# Changing an antibody Fv against an ArsR family regulator

The target is an ArsR family transcriptional regulator from Synechococcus elongatus.

Target sequence: MNSAALAQVADYFKLLSESSRLQVLCTLKEGALSVSEIVAASGLGQANVSKHLKLLHQAGVVSRTPRQGCVYYEICDSTVFELCEVVSQRLVQHLAEQQAVLSHWR

Starting antibody Fv: VH: EVQLVQSGAEVKKPGSSVKVSCKASGGSISDYAISWVRQAPGQGLEWMGVIKALLGRLNYAQKFQGRVTITADESTSTAYMELSSLRSEDTAVYYCARSERPYSAFDYWGQGTLVTVSS VL: NFMLTQPHSVSESPGKTVTISCTRSSGSIGSFNVQWYQQRPGSAPTTVIYEGDKRPSGVPDRFSGSIDSSSNSASLTISGLKTEDEADYYCQSLDSSTQQGVFGGGTKLTVL

The two are predicted to dock like this:
């Protein structure tokens, strides 16, 4: 993989580096929402939500649709979720291994 | 209490169309999504599509694209599914189901509408 | 554009435990919501598990759901089987990234 491709891969992984951006994505798992609906569902501030949506849209993870004076966002790529699932399963496995070690010290 | 009440059974000829209604009682459909699911005799469940009227979001299963039309009338709290160019394999029970969002779990199901396609 | 594969039938004795699998052909099953529905003959389906492992109000805690990423599958487990659990069971993946709500082929549970 050449250096330009590595940089693009690294930039994509940066999407996973902020829990608030992942919270924004999770609000969209069940369908499209307006910015105000994402603010209400995530509990984040509007400026923070708008920033994350811009980054997610630029990365091709969400699409935006203007409708009746509002802008709606929806998921159009599942790759970030697939990566999160892989990492989450590894974290769960690591915790289970630590718990098994501790139970043997009793 | 929320109920989804569907229109009665229908007998149709091949090549015709059918339009099934799904009325929400005890609540409004404008805040919810309505999905349509069918089940041929002795067969499994098959997803047809979903509408959420306030969002204007409407998605169809690829198999039914071009033959199915799903609509909603917020003033009567009624969703509709119309299937055109009917064939004998379209004989099925047609269900509507409600969810808070288009891709969230169904919390209520209609009683089903039998559509029989025969000559 | 994916399929969900379930066994055609399973059977077990009252009081025992059964597990029904649901394997997704492509894409990750854990990335989006998975539901399980129970359908008794002549009746509309009812939801017994949503979001992979959650029970709606009124569903007994002997019904449980799980996701296994290594096999790309979901499972419905019913412990303490009762004769009223005899039904058809369907999994569903609601995938908002492909805008589809695919069902599995269904599993007939017989309680002997």
């Amino acid at each position: 993989m050449n250096s330009a491709a590595l940089a693009q891969v690294a930039d994509y992984f940066k999407l996973l580096s902020e829990s608030s951006r992942l919270q924004v994505l999770c609000t969209l798992k069940e369908g499209a929402l307006s910015v105000s609906e994402i603010v209400a569902a995530s509990g984040l501030g509007q400026a923070n939500v708008s920033k994350h949506l811009k980054l997610l849209h630029q990365a091709g993870v969400v699409s935006r649709t203007p409708r009746q004076g509002c802008v709606y966002y929806e998921i159009c790529d599942s790759t970030v979720f697939e990566l999160c699932e892989v990492v989450s399963q590894r974290l769960v496995q690591h915790l289970a291994e630590q718990q098994a070690v501790l139970s043997h010290w009793r | 209490e929320v109920q989804l009440v569907q229109s009665g059974a229908e007998v149709k000829k091949p090549g015709s169309s059918v339009k099934v209604s799904c009325k929400a009682s005890g609540g409004s459909i404008s805040d919810y999504a309505i999905s349509w699911v069918r089940q041929a005799p002795g067969q499994g469940l098959e997803w047809m599509g979903v509408i959420k009227a306030l969002l204007g979001r409407l998605n169809y299963a690829q198999k039914f694209q071009g033959r199915v039309t799903i609509t909603a009338d917020e003033s009567t709290s009624t969703a509709y599914m119309e299937l055109s160019s009917l064939r004998s394999e379209d004989t099925a029970v047609y269900y509507c189901a409600r969810s808070e969002r288009p891709y969230s779990a169904f919390d209520y199901w209609g009683q089903g509408t039998l559509v029989t396609v025969s000559s | 554009n994916f399929m969900l594969t379930q066994p055609h039938s399973v059977s077990e004795s009252p009081g025992k435990t059964v597990t029904i699998s649901c394997t997704r052909s492509s894409g990750s099953i854990g990335s989006f919501n998975v539901q399980w529905y129970q359908q008794r003959p002549g009746s509309a389906p009812t939801t017994v598990i949503y979001e992979g492992d959650k029970r709606p109000s009124g569903v007994p805690d002997r019904f449980s759901g799980s996701i296994d990423s290594s096999s790309n599958s979901a499972s419905l487990t019913i412990s303490g089987l009762k004769t009223e659990d005899e039904a058809d069971y369907y999994c569903q993946s609601l995938d908002s990234s492909t805008q589809q709500g695919v069902f599995g082929g269904g599993t007939k549970l017989t309680v002997l």

All structures here, and all verdicts on whether a change strengthens, weakens or maintains binding, are computed rather than measured.

Candidate 1. The changes are H:L55Y, H:R57P and L:S97Y. (H: and L: mark the binder's heavy and light chains, each numbered sequentially; target residues have no prefix.) In the starting design, our first baseline, H:L55 in CDR-H2 rests against Y72 and makes a backbone hydrogen bond to R67. H:R57 touches A32, and L:S97 in CDR-L3 touches S78. The combination is predicted to be very harmful. No reliable pose emerges; proline may distort CDR-H2, but its effect cannot be separated from the others.

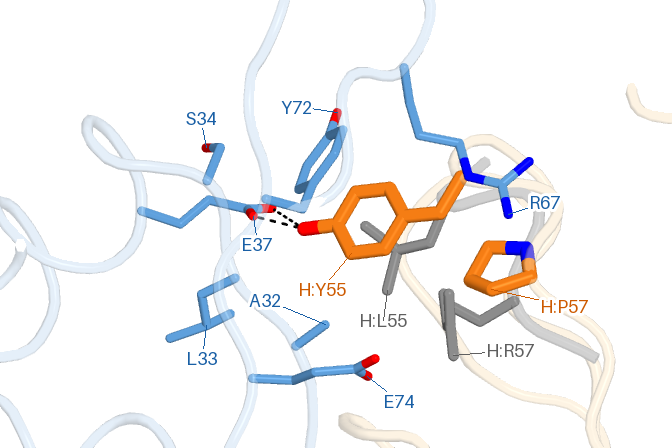
H:L55Y and H:R57P near A32, R67 and Y72, with old side chains gray, new ones orange and target residues blue. The close-ups each come from a single predicted structure, whose polar contacts are dashed; the text goes by what most predictions agree on, which may be fewer bonds.

Candidate 2. L:S96V replaces a CDR-L3 serine that hydrogen-bonds to the backbone of K29. The result is a far poorer predicted binder, with no dependable placement on the target. Valine is branched and lacks a hydroxyl, so the lost bond, crowding or both are plausible causes.

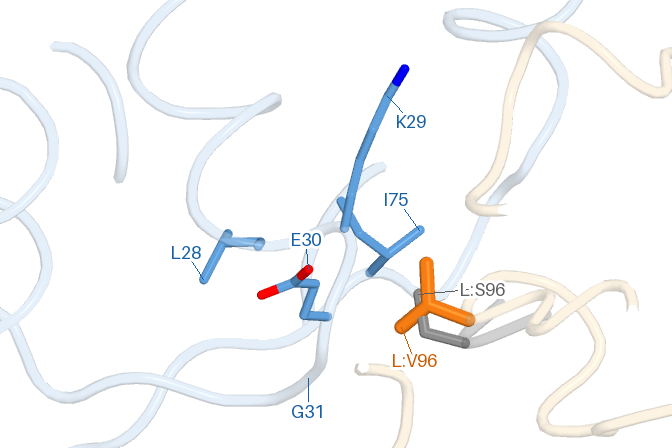
L:S96V beside K29, E30 and G31.

Candidate 3. H:R101G and H:Y103W in CDR-H3 come with L:S28I in CDR-L1. H:R101 forms a salt bridge with E30, lies against L33 and hydrogen-bonds to the backbones of T27 and G31. H:Y103 pairs backbone to backbone with E30, and L:S28 hydrogen-bonds to E85. Together the changes are predicted to be very harmful, and the pose becomes uncertain. Glycine is a natural suspect, since it offers none of arginine's charge or reach.

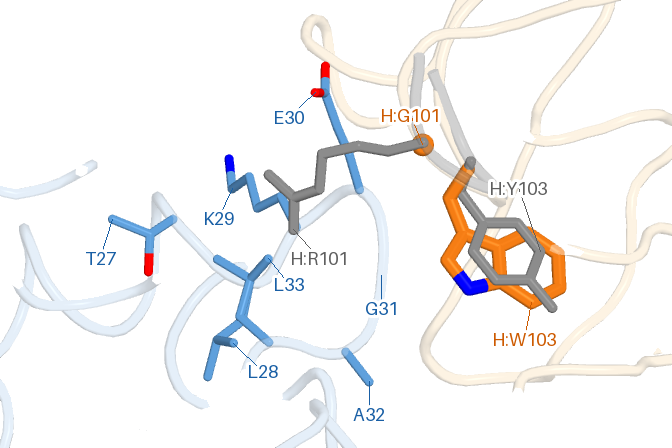
H:R101G and H:Y103W overlaid on the earlier pose, near T27, E30 and L33.

Candidate 4. H:P102L alters a CDR-H3 proline that only grazes E30, while L:S28N replaces the serine bonded to E85. This is a much poorer predicted binder, without a trustworthy pose. The proline's rigidity might hold its neighbours in place, though the asparagine could also be responsible.

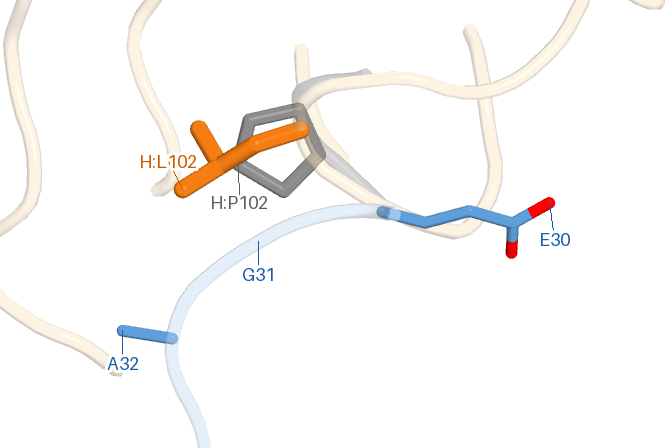
H:P102L overlaid on the earlier pose, near E30, G31 and A32.

Candidate 5. Here H:G56L joins H:R101G and L:S97K. H:G56 in CDR-H2 brushes R67, H:R101 grips the loop around E30, and L:S97 touches S78. The set is predicted to be severely harmful, and its contacts cannot be assigned. Besides losing the arginine, the binder may lose a turn shape that glycine permits.

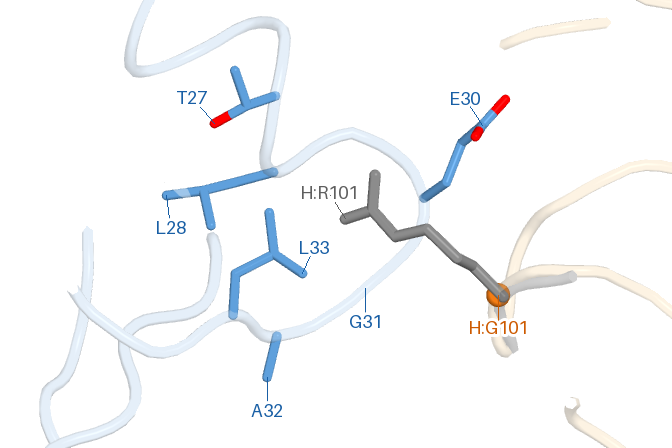
H:R101G overlaid on the earlier pose, beside T27, E30 and G31.

Candidate 6. H:R101G, removing the salt bridge to E30, is paired with L:F32L, at a CDR-L1 ring that lies against S78 and F81. The pair makes a far poorer predicted binder with no convincing pose. Suspicion of H:R101G grows, although leucine may also cover the target helix less well than phenylalanine.

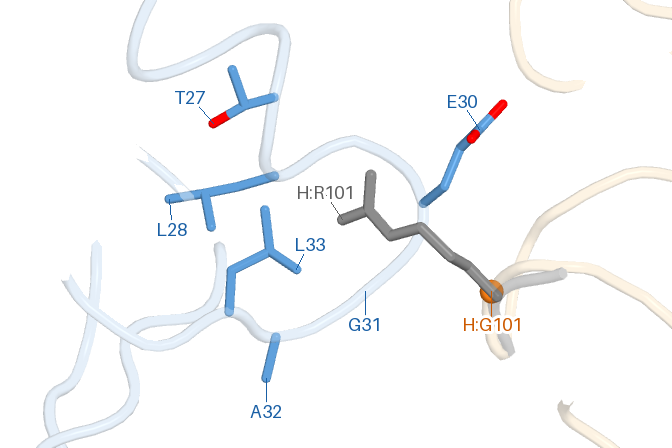
H:R101G overlaid on the earlier pose, with E30, A32 and L33.

Candidate 7. H:R57Y and L:S28F put aromatic rings in place of the arginine touching A32 and the serine bonded to E85. This is predicted to be helpful, and both changes enter the baseline. H:Y57 rests against E74, while L:F28 spreads across E82, E85 and V86. Covering valine and the carbon stems of glutamates may be worth more than an exposed hydrogen bond, but neither change can be credited alone.

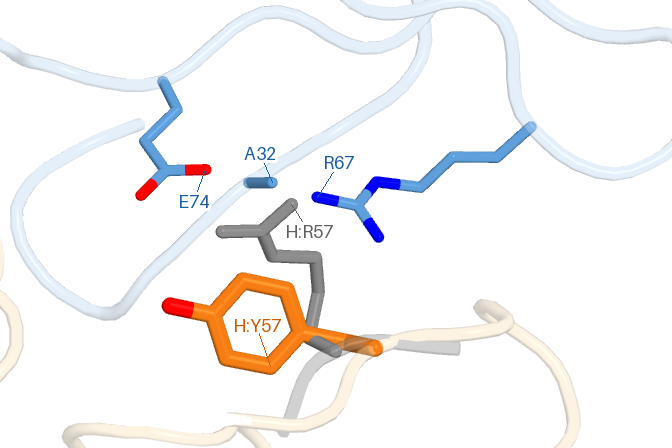
H:R57Y among A32, R67 and E74.

Candidate 8. L:S96V is tried on the new baseline, where the serine still bonds to the backbone of K29. Again it is predicted to be very harmful, leaving no reliable pose. The added rings apparently cannot make up for losing this small polar side chain.

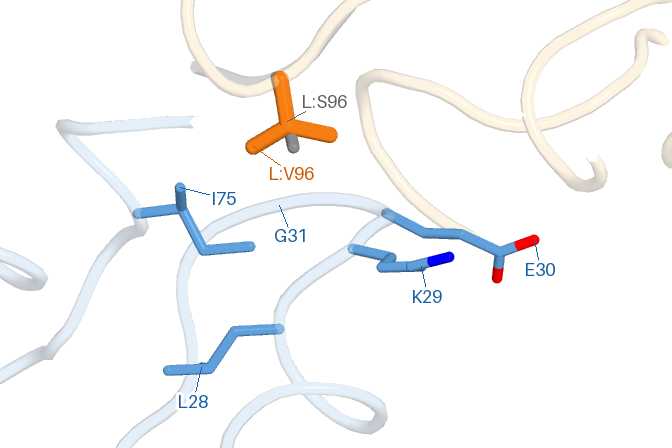
L:S96V overlaid on the earlier pose, near K29 and I75.

Candidate 9. H:Y57R reverts the tyrosine lying against E74, L:E51H replaces a CDR-L2 acid close to the similarly charged E30, and L:S96R replaces the serine bonded to K29. The outcome is a much poorer predicted binder whose placement is unresolved. Easing charge repulsion is chemically reasonable, but any benefit may be swamped by putting a long arginine at L:96.

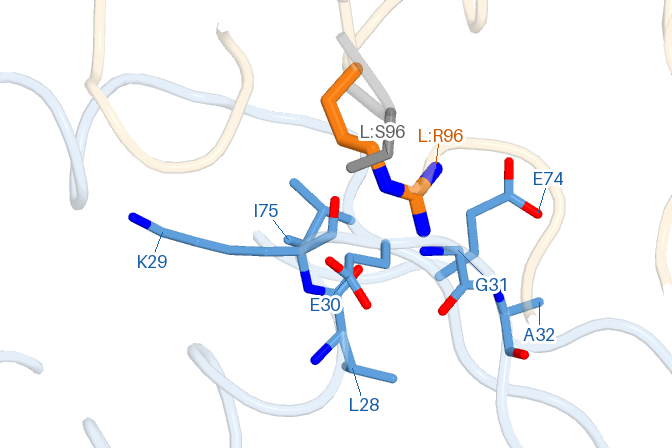
L:S96R overlaid on the earlier pose, near K29, E74 and I75.

Candidate 10. The changes are H:L55G, H:P102V and L:F28S. In the baseline, the leucine contacts Y72, the proline skims E30, and the phenylalanine covers E82, E85 and V86. The trio is predicted to be highly harmful, and no clear pose is found. Stripping hydrophobic cover from separate patches is a likely cost, perhaps compounded by a looser CDR-H3.

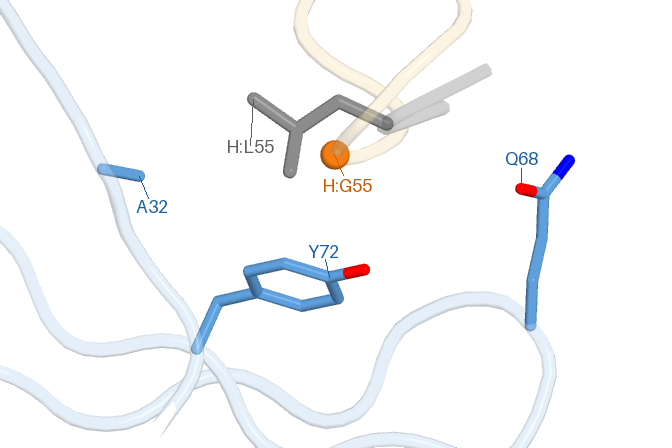
H:L55G overlaid on the earlier pose, near A32, Q68 and Y72.

Candidate 11. L:L94V shortens a CDR-L3 residue that has no lasting contact with the target. It is predicted to be harmless, with no clear gain, so the baseline stays. Valine makes no consistent contact either, which probably explains why this conservative swap matters little.

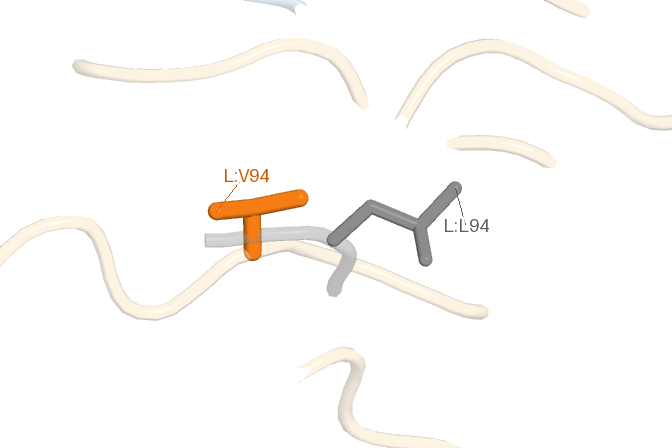
L:L94V, with no target residue near enough to draw.

Candidate 12. H:R101G and H:Y103F alter residues holding E30, and L:S96Y enlarges the serine bonded to the K29 backbone. This gives a far poorer predicted binder with no credible pose. Phenylalanine could in principle keep the backbone bond of H:Y103, so the other two changes seem likelier causes.

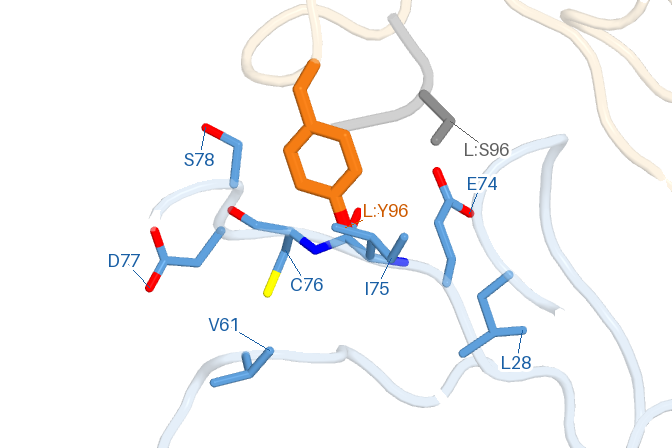
L:S96Y overlaid on the earlier pose, near L28, I75 and S78.

Candidate 13. H:L54N puts a polar amide in place of a CDR-H2 leucine that just reaches Q68. The change is predicted to be helpful and joins the baseline. The asparagine only brushes E37, so contacts explain little. A polar side chain may simply suit this spot beside an acid better than a greasy one.

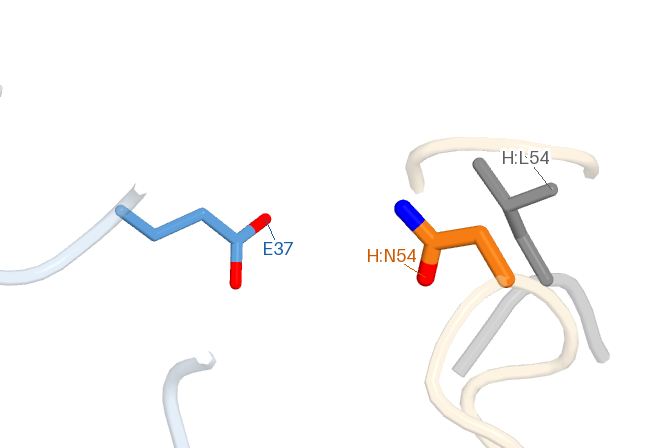
H:L54N next to E37.

Candidate 14. H:Y57R, H:P102V and L:Q99K come together. In the current baseline, H:Y57 lies against A32, Y72 and E74 and hydrogen-bonds to E74, while H:P102 rests on G31. L:Q99 in CDR-L3 touches E74 and bonds to the backbone of I75. The candidate is a much poorer predicted binder. H:R57 gains a salt bridge with E74, but H:V102 only grazes E30 and L:K99 finds no steady partner. The binder shifts, gaining backbone bonds from H:A53 and H:N54 to R67, while H:L55 leaves L33 and S34, and L:F32 leaves F81. The new polar links apparently do not repay the lost fit.

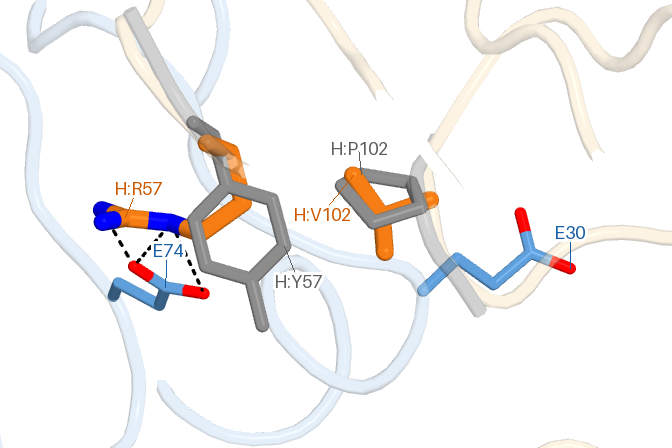
H:Y57R and H:P102V near E74 and E30, with the old binder overlaid on the new pose.

Candidate 15. H:E100L in CDR-H3 is combined with L:L94V and L:S97H. Neither H:E100 nor L:L94 consistently touches the target, and L:S97 now only skims C76. The set is predicted to be helpful and becomes the baseline. None of the new side chains makes a steady contact. Elsewhere, H:N54 gains a hydrogen bond to E37, and H:D31 comes close to that same acid despite their like charges. H:Y57 lets go of E74, and H:R101 loses its bond to G31. These contacts do not explain the gain, which may come indirectly from loop shape or from removing a negative charge near an acidic surface.

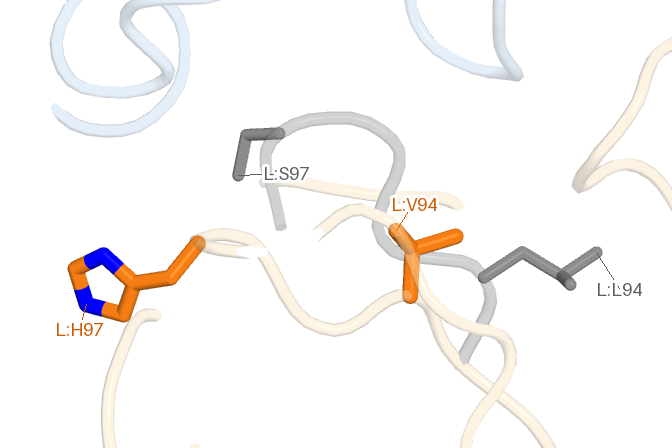
L:S97H and L:L94V, with the old binder overlaid on the new pose and no target residue near enough to draw.

Candidate 15 is the best design overall and a far better predicted binder than the start, with a confidently modelled interface. It carries H:L54N, H:R57Y, H:E100L, L:S28F, L:L94V and L:S97H.

Final design: VH: EVQLVQSGAEVKKPGSSVKVSCKASGGSISDYAISWVRQAPGQGLEWMGVIKANLGYLNYAQKFQGRVTITADESTSTAYMELSSLRSEDTAVYYCARSLRPYSAFDYWGQGTLVTVSS VL: NFMLTQPHSVSESPGKTVTISCTRSSGFIGSFNVQWYQQRPGSAPTTVIYEGDKRPSGVPDRFSGSIDSSSNSASLTISGLKTEDEADYYCQSVDSHTQQGVFGGGTKLTVL

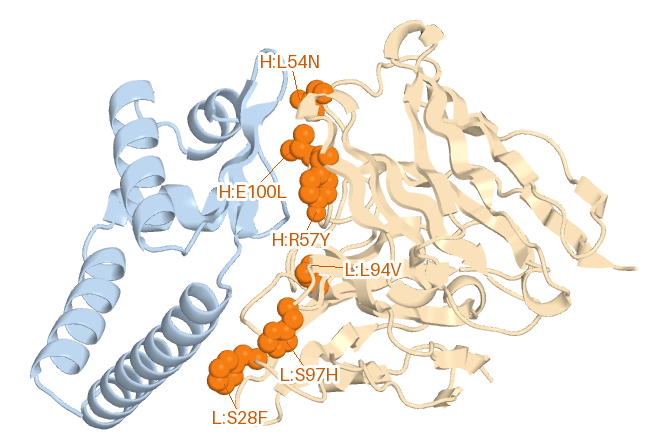
The whole final complex, with the target pale blue, the binder pale orange and side chains that differ from the start as orange spheres.

What does this target want from a binder? The predictions favor a close hold on the stretch from T27 to L33. Arginine at H:101 reaches the T27 backbone, proline at H:102 rests on G31, and H:Y103 and L:N33 hydrogen-bond to E30. Nearby, they favor a small polar serine at L:96, although in the final model it bonds through its own backbone to S78.

On either side, the predictions favor aromatic and hydrophobic cover: L:F28 and L:F32 along the helix from S78 to V86, and H:L55 and H:Y57 over A32 and Y72. Polar groups complete the edges, with H:N54 and H:K52 meeting E37, L:S69 meeting E85 and L:Q99 meeting the I75 backbone.

The clearest change to avoid is L:S96V, which is predicted to be very harmful by itself. Bulkier residues at L:96, glycine at H:101 and replacements of H:P102 or H:L55 also fare badly, though only ever in company with other changes. Despite the site's many glutamates, the predictions give no support to trading a close fit for an extra salt bridge.